# Antibody Fv against a DUF1292 domain-containing protein from Eubacteriales

Target sequence: MDGGIVMEHNPLMSFNDGLEITYSDLKHNNGEDYIILYFEKPNGKESGFNSAKLKYPGNTFSEVNGFNESEMEELMKHAAKTAPLALEFSKEDSVAEV

Starting design, VH and VL: VH: QVQLKESGPGLVAPSQSLSITCTVSGFSLTSYIVNWVRQPPGKGLEWLGMILSSGDTYYNSALKSRLSISKDNSKSQVFLKMNSLHTDDTARYYCARDKKRNIVYWGQGTTLTVSS VL: DIQMTQSPASLSASVGETVTITCRASGNARNLVAWYQQKQGKSPQLLVYYASNLADGVPSRFSGSGSGTQYSLKINSLQPEDFGSYYCQHGAVIPFTFGGGTKLEIK

A model of the two together, with the target as the first chain:
């Protein structure tokens, strides 16, 4: 619902287990348009978080901290459901409207 | 200029299916999201779901087992289907287009009555 | 899912008065909150987006505020055309739920 503010970690999805998914503004590199999905989840300690990044399209994870392989499979399932929406929002946010 | 217009059956019996057509003009369905929202008589607004320019769909979780949104880009039409109708589904149904994720352009809505 | 609890459900006020309508989100809505006005028999119209930005053509007597889980719409110096229903909606996470609405009536 944001028409006028650019945010590197734009809100996308929150889950009951504490997982938060945010997304980057639209990025361009070597002729490719893409976004980064950011995953953050409390790790059960007072102030600790697990985190990961996913480049979309391409579905390449990077900077994975704390998530095990089973958890990463769940993150990929969430990404499959939400990444197309995030890409659409990022493209819409990048277009000037008169 | 952006316009959206809903058309539907008006009156439907319980247990049957609803199909409402949203005809759009002034923009391309390949470039914009269309939302569906309903409003029962005398009550508030309920977001039903949306279809992205890509054709991907997202639904209100409470209703998603009964909802289907689709579109025909070449005919400038978006379709809402709802199965297993109940009298509580009586409402005015709107299609609406966003402008940078804010719902700015609303159709006039079409009334569905599900007879008791 | 984030739910929006809107209050009051109804409100009577006189022309010239100032009123405030609130929405509480069940989770952090991250300022992705919109406010809509709906006059009887008409489609909703956007008033405020991103909690505090006025939509084009909306009079400056309307203002939105809030953050986190608490959001408000304030209408200064009510005019006859302001009577109707008001709804908040969040856009933070799917589904994009509306508040229950506030019916603003002339006293």
């Amino acid at each position: 619902m944001d028409g006028g503010i650019v945010m590197e970690h734009n809100p996308l999805m929150s889950f009951n287990d504490g997982l938060e998914i945010t997304y980057s503004d639209l990025k361009h590199n070597n002729g490719e348009d893409y976004i980064i999905l950011y995953f953050e989840k409390p790790n059960g300690k007072e102030s600790g978080f697990n985190s990961a990044k996913l480049k979309y399209p391409g579905n390449t994870f990077s900077e994975v901290n704390g998530f095990n392989e089973s958890e990463m499979e769940e993150l990929m399932k969430h990404a499959a459901k939400t990444a197309p929406l995030a890409l659409e929002f990022s493209k819409e946010d990048s277009v000037a409207e008169v | 200029q952006v316009q959206l217009k809903e058309s539907g059956p008006g009156l439907v019996a319980p247990s049957q299916s609803l199909s409402i057509t949203c005809t759009v003009s002034g923009f391309s369905l390949t470039s914009y999201i269309v939302n569906w929202v309903r409003q029962p008589p005398g009550k508030g607004l309920e977001w039903l779901g949306m279809i992205l320019s890509s054709g991907d769909t997202y639904y209100n979780s409470a209703l998603k087992s009964r909802l289907s949104i689709s579109k025909d880009n070449s005919k400038s039409q978006v379709f809402l289907k709802m199965n297993s109708l109940h009298t509580d589904d009586t409402a005015r149904y709107y299609c609406a287009r966003d402008k940078k994720r804010n719902i700015v352009y609303w159709g006039q809505g079409t009334t569905l009555t599900v007879s008791s | 899912d984030i739910q929006m609890t809107q209050s009051p459900a109804s409100l009577s006020a006189s022309v010239g008065e100032t009123v405030t309508i609130t929405c509480r989100a069940s989770g952090n809505a991250r300022n992705l909150v919109a406010w809509y006005q709906q006059k009887q028999g008409k489609s909703p119209q956007l008033l405020v987006y991103y909690a505090s930005n006025l939509a084009d053509g909306v009079p400056s007597r309307f203002s939105g505020s809030g953050s986190g889980t608490q959001y408000s719409l304030k209408i200064n110096s009510l005019q006859p055309e302001d009577f109707g229903s008001y709804y908040c909606q969040h856009g933070a996470v799917i589904p994009f739920t509306f508040g229950g609405g506030t019916k603003l009536e002339i006293k």

The target is a DUF1292 domain-containing protein from Eubacteriales, and the sequence above may be one domain of it. All structures and binding outcomes on this page are computed; none is measured. Residues are numbered sequentially along each chain as shown.

The site has two main faces. One is a helix carrying K81, P84, L85, E88, F89, E92 and D93, which mixes greasy side chains with acids. The other is strand, with P11, L12, M13 and S14 in a row and E20 and Y23 nearby. A loop with V95, E97 and V98 lies at the edge.

In the starting model, VH covers the helix. I33, M50 and L52 pack on its greasy residues, S53 hydrogen-bonds to E88, and R101 forms a salt bridge with D93. VL covers the strand: R30 pairs with E20, L32 packs on P11, and V93 and I94 pack around M13. VH D98 sits close to E92, an acid near an acid.

Each candidate below is built on the incumbent, the best design so far, and compared with it.

## 1. VL I94F

The substitution is VL I94F, in CDR-L3, and its predicted effect on the binder's hold on the target is a tighter one. In the starting design, I94 packs on target M13 and L85. F94 still packs on M13 but trades L85 for K81. The likely reason is size: the larger aromatic ring offers more surface to M13 and to the carbon chain of K81. I94F is carried forward, and this design becomes the incumbent.

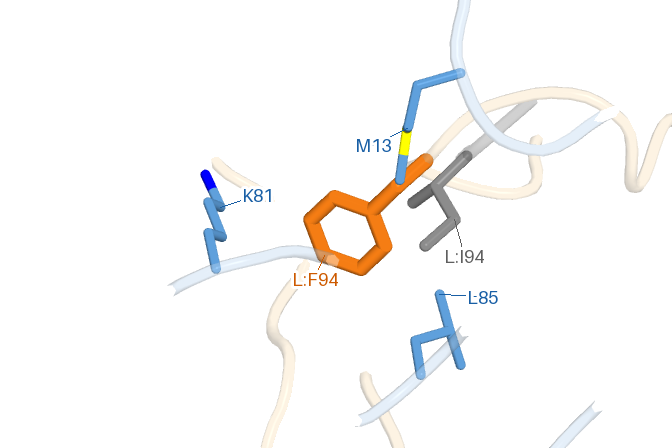
Close-up of VL I94F with target residues M13, K81 and L85; the old side chain is gray, the new one orange and the target's residues blue. Throughout, dashed lines are the polar contacts of just the one model drawn; the description keeps to bonds found in a majority of the models.

## 2. VL F94W

Judged against the incumbent, the VL F94W variant's predicted hold on the target is neither firmer nor looser. The position is the same one in CDR-L3. F94 packs on M13 and K81; W94 keeps both and adds L85. The extra contact brings no predicted gain, perhaps because phenylalanine already supplies the broad aromatic surface this spot uses. The incumbent keeps F94.

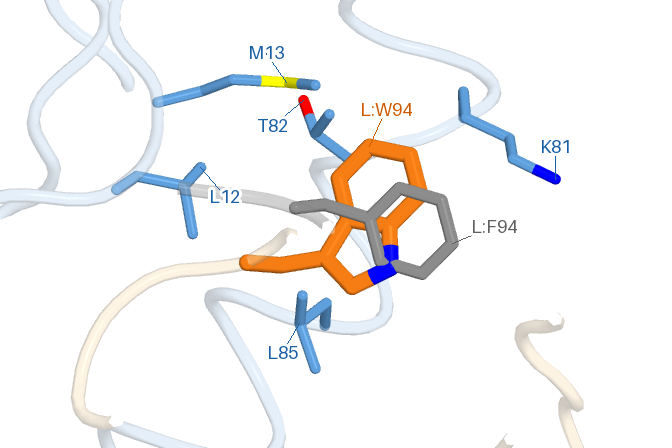
Close-up of VL F94W with target residues L12, M13, K81, T82 and L85.

## 3. VL V93N

Adding VL V93N to the incumbent should make binding much tighter, according to the prediction. V93 is the CDR-L3 neighbor of F94 and packs on M13 and S14. N93 still packs on M13, and its side chain now hydrogen-bonds to the backbone of S14. Next door, VL A92 gains a backbone-to-backbone hydrogen bond with S14, while VL F96 shifts its packing from F89 to M13. A plausible reason is polarity: asparagine can satisfy the exposed backbone of a strand, which valine's side chain cannot. V93N is carried forward into a new incumbent.

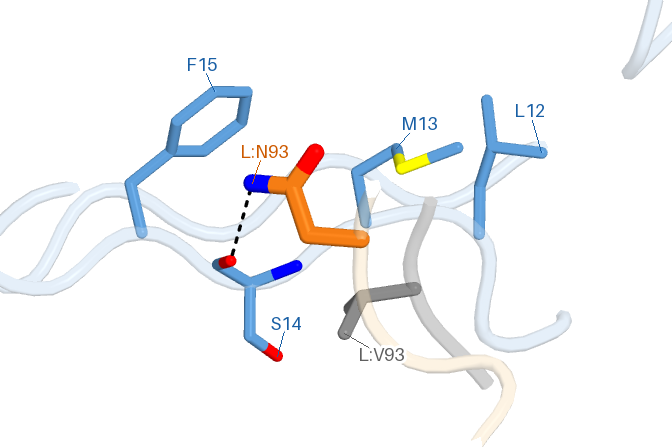
Close-up of VL V93N with target residues L12, M13, S14 and F15.

## 4. VH S53A with VL R30I

If VH S53A and VL R30I are engineered into the incumbent together, the target is predicted to find it a tighter partner. In CDR-H2, S53 reaches E88 through both its side chain and its backbone; A53 keeps only the backbone hydrogen bond. In CDR-L1, R30 has a salt bridge with E20, while I30 packs on M13 and S14 instead. VL N28 now hydrogen-bonds to E20 and, through its backbone, to S14, and VL Y50 packs on P11. The new greasy contact beside M13 may outweigh the lost charge pair, but the two substitutions arrive together and neither can be credited alone. Both are carried forward, and this design is the new incumbent.

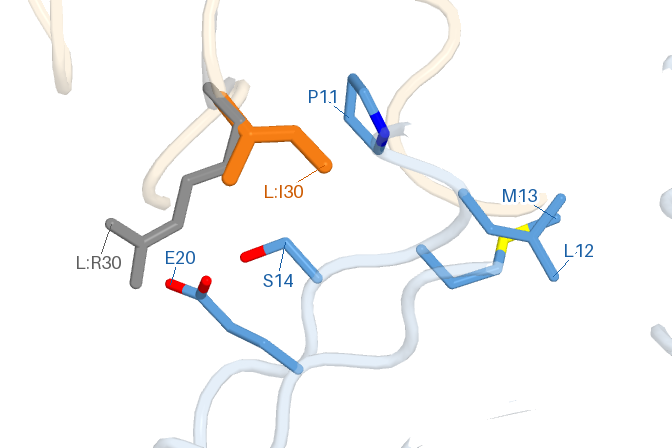
Close-up of VL R30I with target residues P11, L12, M13, S14 and E20.

## 5. VH D56I

The substitution is VH D56I, in CDR-H2, and its predicted effect on the hold is nil: neither tighter nor looser. D56 only grazes P84 at the end of the helix. I56 packs on P84 properly, and VH Y58 picks up packing on L85. Isoleucine suits a proline better than an acid does, yet the added greasy contact does not register, and the contacts do not say why. The incumbent keeps D56.

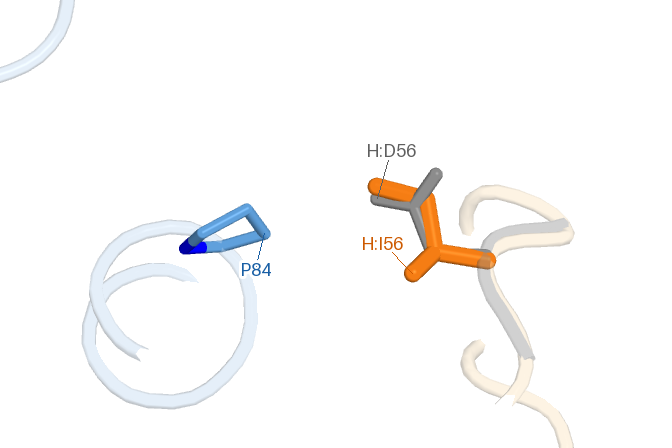
Close-up of VH D56I with target residue P84.

## 6. VH S54V

Judged against the incumbent, the VH S54V variant is predicted to hold the target neither more firmly nor more loosely. S54, in CDR-H2, lies at the margin of E88 without a firm contact. V54 gains a hydrogen bond to E88 through its backbone, while VH I33 loses its packing on the same residue. The gain and the loss may roughly cancel. The incumbent keeps S54.

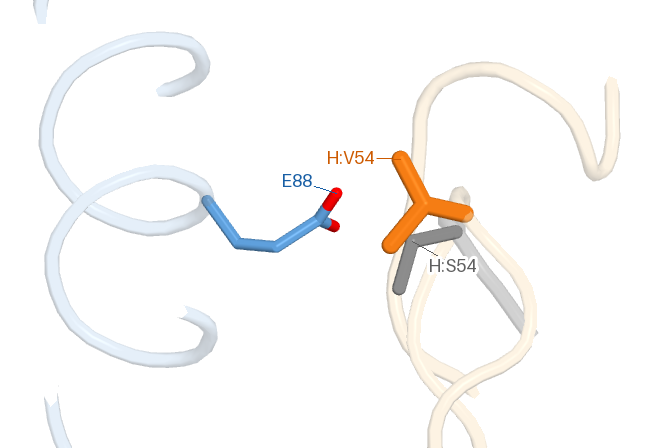
Close-up of VH S54V with target residue E88.

## 7. VH S31D

Adding VH S31D to the incumbent should make binding no different, by prediction. Position 31 is in CDR-H1, at the fringe of E88 and E92. Serine has only marginal contact with them, and so does aspartate. An acid facing two acids is poor chemistry in principle, but here the side chain is probably too far out for the repulsion to count. The incumbent keeps S31.

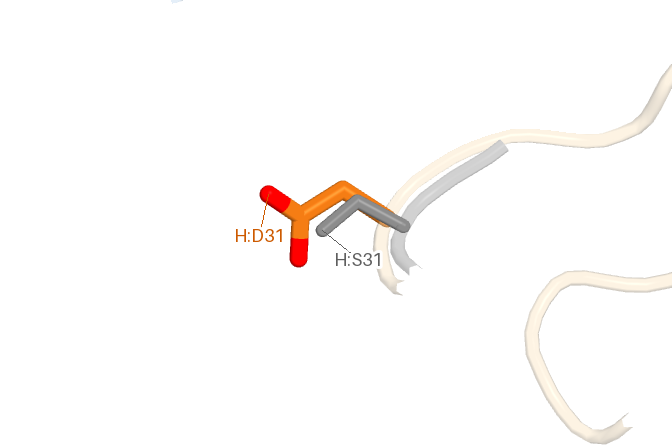
Close-up of VH S31D; no target residue is close enough to be drawn.

## 8. VH L52I

If VH L52I is engineered into the incumbent, the target is predicted to find it an unchanged partner. L52, in CDR-H2, packs on P84, L85 and E88, and I52 packs on the same residues. The two side chains are equally greasy and nearly equal in size, which fits the flat result. The incumbent keeps L52.

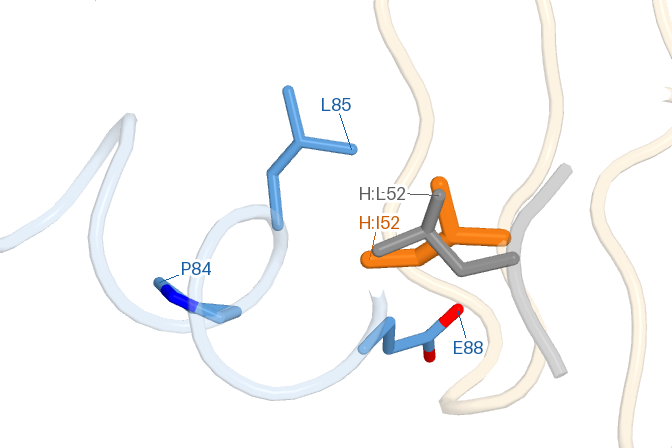
Close-up of VH L52I with target residues P84, L85 and E88.

## 9. VL A92I

The substitution is VL A92I, in CDR-L3, and its predicted effect on the hold is a looser one. A92 makes a backbone-to-backbone hydrogen bond with S14. I92 loses it and packs on P11, L12 and M13 instead. Across the interface, VH R101 gives up its side-chain hydrogen bond to the backbone of L12. The bulkier side chain probably does not fit between the loop and the strand without disturbing that pairing. The incumbent keeps A92.

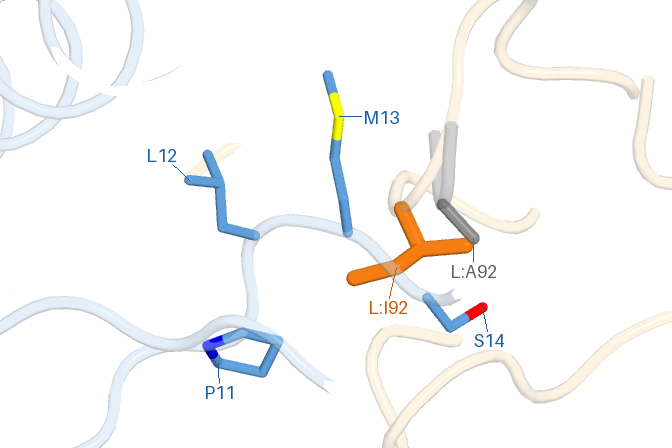
Close-up of VL A92I with target residues P11, L12, M13 and S14.

## 10. VL A92L

Judged against the incumbent, the VL A92L variant's predicted hold on the target is much looser. The same alanine is replaced, and the same backbone pairing with S14 disappears. L92 packs on P11, L12 and M13, yet VL N28 also loses its backbone hydrogen bond to S14, and VH R101 switches from the backbone of L12 to Y23. As with isoleucine, added bulk seems to cost more than its greasy contacts return. The incumbent keeps A92.

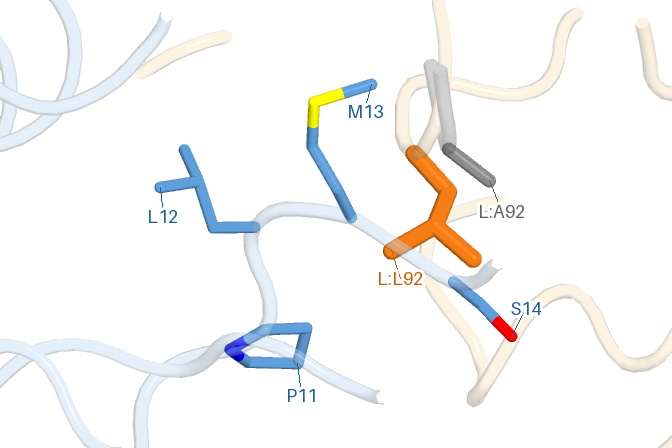
Close-up of VL A92L with target residues P11, L12, M13 and S14.

## 11. VH S31R with VL N93W

Adding VH S31R and VL N93W to the incumbent should make binding much weaker, by prediction. In CDR-H1, R31 has only marginal contact with E92, much as S31 did. In CDR-L3, N93 packs on M13 and hydrogen-bonds to the backbone of S14; W93 packs on M13, K81 and T82 without that hydrogen bond. VL F94 also loses K81, and VL F96 loses M13. Tryptophan's bulk and the missing polar contact are plausible causes, though the pair does not separate the two substitutions. The incumbent keeps S31 and N93.

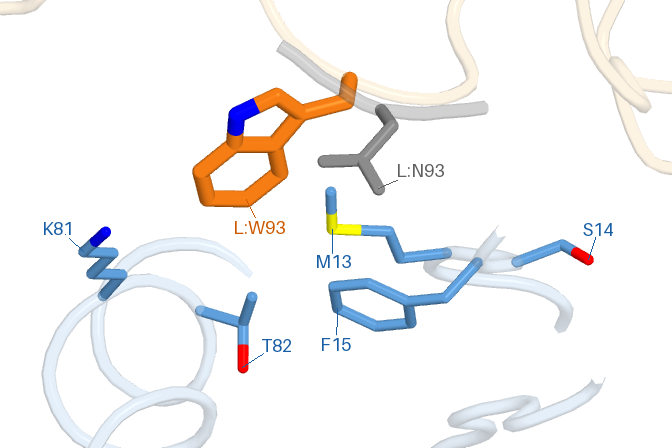
Close-up of VL N93W with target residues M13, S14, F15, K81 and T82.

## 12. VH K100E

If VH K100E is engineered into the incumbent, the target is predicted to find it an unchanged partner. K100, in CDR-H3, meets E92 through a backbone hydrogen bond. E100 loses that bond and has only slight contact with E92, and VH R101 no longer hydrogen-bonds to the backbone of L12. Reversing the charge beside an acid would be expected to hurt, so the contacts do not explain the flat result. The incumbent keeps K100.

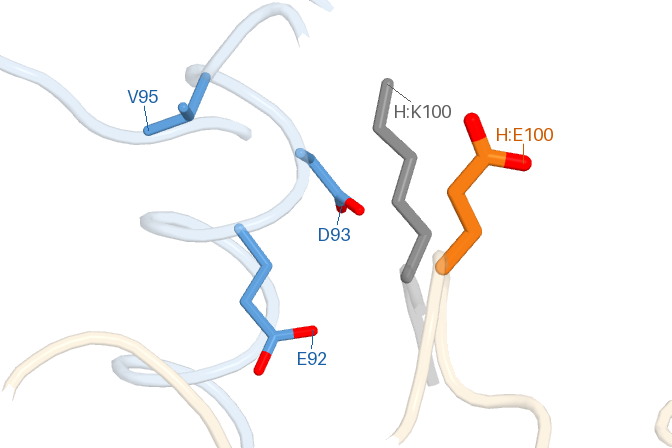
Close-up of VH K100E with target residues E92, D93 and V95.

## 13. VH I33E

The substitution is VH I33E, in CDR-H1, and its predicted effect on the hold is a much looser one. I33 packs on E88 and F89 in the middle of the helix face. E33 puts a negative charge close to E88 and E92. VH M50 loses its packing on L85, and VH A53 loses its backbone hydrogen bond to E88. A new salt bridge from VH K100 to D93 does not make up for this. Repulsion between like charges is the likely reason. The incumbent keeps I33.

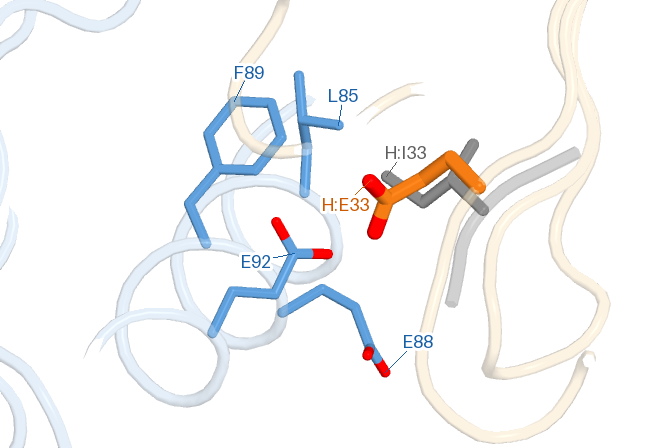
Close-up of VH I33E with target residues L85, E88, F89 and E92.

## 14. VH L52N with VL A92N

Judged against the incumbent, the variant with VH L52N and VL A92N has a much looser predicted hold on the target. In the incumbent, L52 packs on P84, L85 and E88, and A92 pairs with S14 through the backbone. For the variant, the model gives no dependable placement of either asparagine, so there are no new contacts to read. Swapping a greasy side chain for a polar one against P84 and L85 may contribute, but the shares of the two substitutions stay unknown. The incumbent keeps L52 and A92.

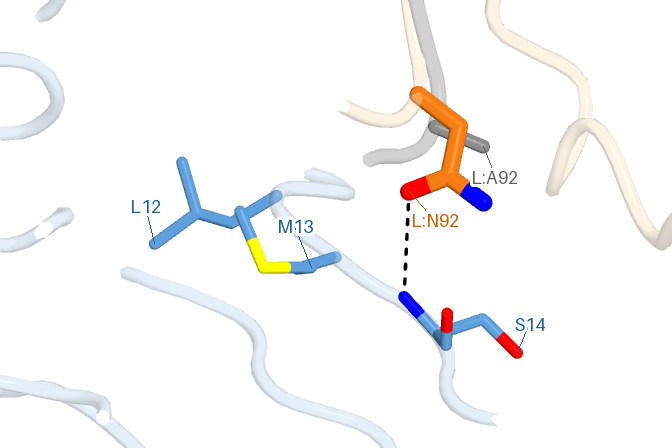
Close-up of VL A92N with target residues L12, M13 and S14.

## 15. VH K100Q with VH R101G

Adding VH K100Q and VH R101G to the incumbent should make binding no different, by prediction. Both sit in CDR-H3. R101 hydrogen-bonds to the backbone of P11 and L12 and packs on F89; G101, with no side chain, hardly meets F89. Q100 keeps the backbone hydrogen bond to E92, packs on F89 and E92, and adds a side-chain hydrogen bond to the backbone of F89. Glutamine's new contacts may offset the arginine's lost ones, but the pair cannot show this. The incumbent keeps K100 and R101.

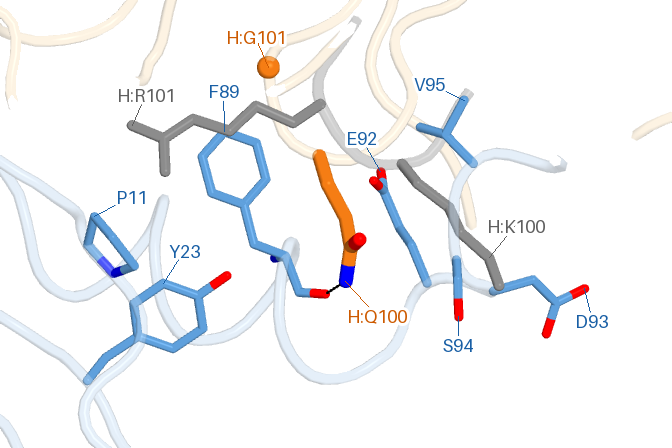
Close-up of VH K100Q and R101G with target residues P11, Y23, F89, E92, D93, S94 and V95.

## 16. VH I33N with VH R97V

If VH I33N and VH R97V are engineered into the incumbent, the target is predicted to find it an unchanged partner. In CDR-H1, I33 packs on E88 and F89, while N33 hydrogen-bonds to E92. In CDR-H3, R97 has a salt bridge with E97, and V97 has no lasting contact with the target. VH K99 gains a salt bridge with D93, and VH Y32 a hydrogen bond to it. Unlike glutamate, asparagine brings no charge to the acidic helix, which may be why the change at 33 is tolerated here. The incumbent keeps I33 and R97.

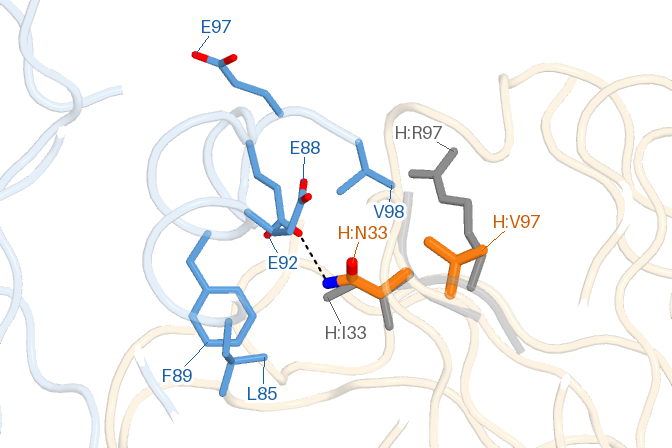
Close-up of VH I33N and R97V with target residues L85, E88, F89, E92, E97 and V98.

## 17. VL F94V

The substitution is VL F94V, in CDR-L3, and its predicted effect on the hold is a looser one. F94 packs on M13, K81 and L85 in the incumbent. V94 has only a slight contact with M13, and VL F96 loses its packing there too. The small side chain probably leaves uncovered the surface that the ring had filled. The incumbent keeps F94.

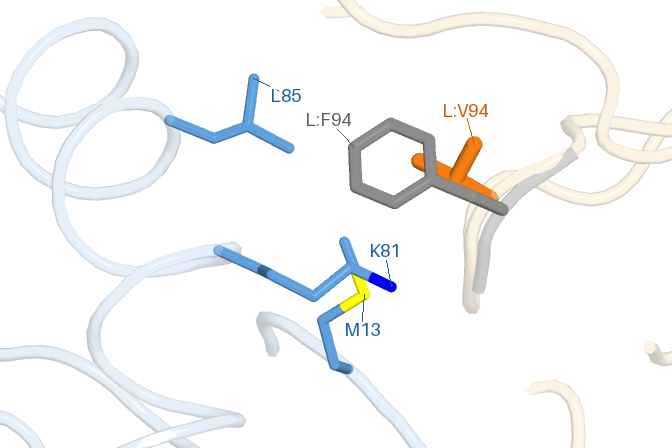
Close-up of VL F94V with target residues M13, K81 and L85.

## 18. VH D98N with VL A92L

Judged against the incumbent, the variant with VH D98N and VL A92L has a much looser predicted hold on the target. In CDR-H3, N98 removes the negative charge that D98 holds near E92, and VH K100 gains side-chain hydrogen bonds to the backbone of E92 and D93. In CDR-L3, L92 again packs along P11 to S14 and loses the backbone pairing with S14. A92L alone is also predicted to be much looser, so leucine's bulk is a likely contributor; what D98N does by itself stays open. The incumbent keeps D98 and A92.

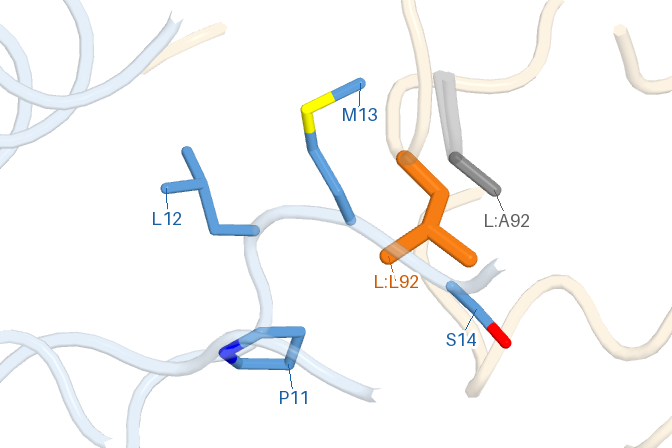
Close-up of VL A92L with target residues P11, L12, M13 and S14.

## The best design

The overall best is the incumbent set by candidate 4. It carries VL I94F, VL V93N, VH S53A and VL R30I, and its predicted binding is far better than that of the starting design.

Final design, VH and VL: VH: QVQLKESGPGLVAPSQSLSITCTVSGFSLTSYIVNWVRQPPGKGLEWLGMILASGDTYYNSALKSRLSISKDNSKSQVFLKMNSLHTDDTARYYCARDKKRNIVYWGQGTTLTVSS VL: DIQMTQSPASLSASVGETVTITCRASGNAINLVAWYQQKQGKSPQLLVYYASNLADGVPSRFSGSGSGTQYSLKINSLQPEDFGSYYCQHGANFPFTFGGGTKLEIK

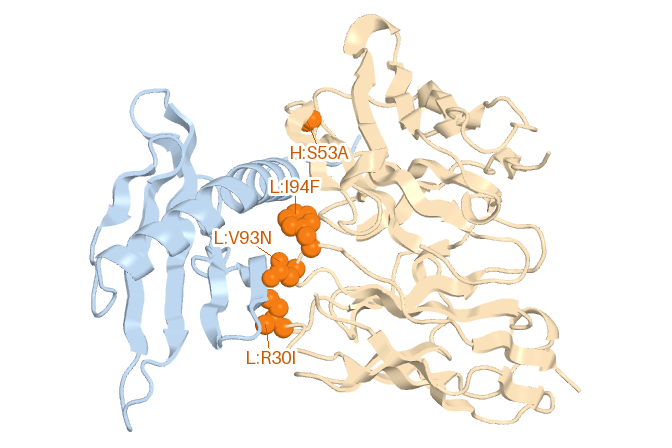
The whole final complex, with the target pale blue, the binder pale orange and the side chains that differ from the start shown as orange spheres.

## What this target wants from a binder

The predictions favor a CDR-L3 that follows the strand from P11 to S14 closely. At VL 94 they favor a large aromatic: phenylalanine and tryptophan score alike, while isoleucine and valine do worse. At VL 93, asparagine suits the spot, packing on M13 and bonding to the backbone of S14; tryptophan there looks poor, though it was tried only alongside VH S31R. VL 92 should stay small. Isoleucine and leucine both cost the backbone pairing with S14, and asparagine fared badly in a pair that leaves its own share unclear. At VL 30, a greasy isoleucine beside M13 appears in the best design, but its benefit is not separated from that of VH S53A.

On the helix, the predictions favor a greasy side chain at VH 52, where leucine and isoleucine are interchangeable. VH 33 should not carry a negative charge near E88 and E92; isoleucine works, and asparagine seems tolerated, judging from a pair. The edge positions VH 31, 54 and 56 gave no gain from the single substitutions tried. VH 100 is also forgiving, even of a charge reversal, so effort there is less likely to pay.

The broad advice is to match the strand with a snug loop, cover M13 with aromatic and greasy surface, and keep new acids away from the center of the acidic helix. Added contacts alone are a weak guide: several substitutions gained packing with no predicted benefit.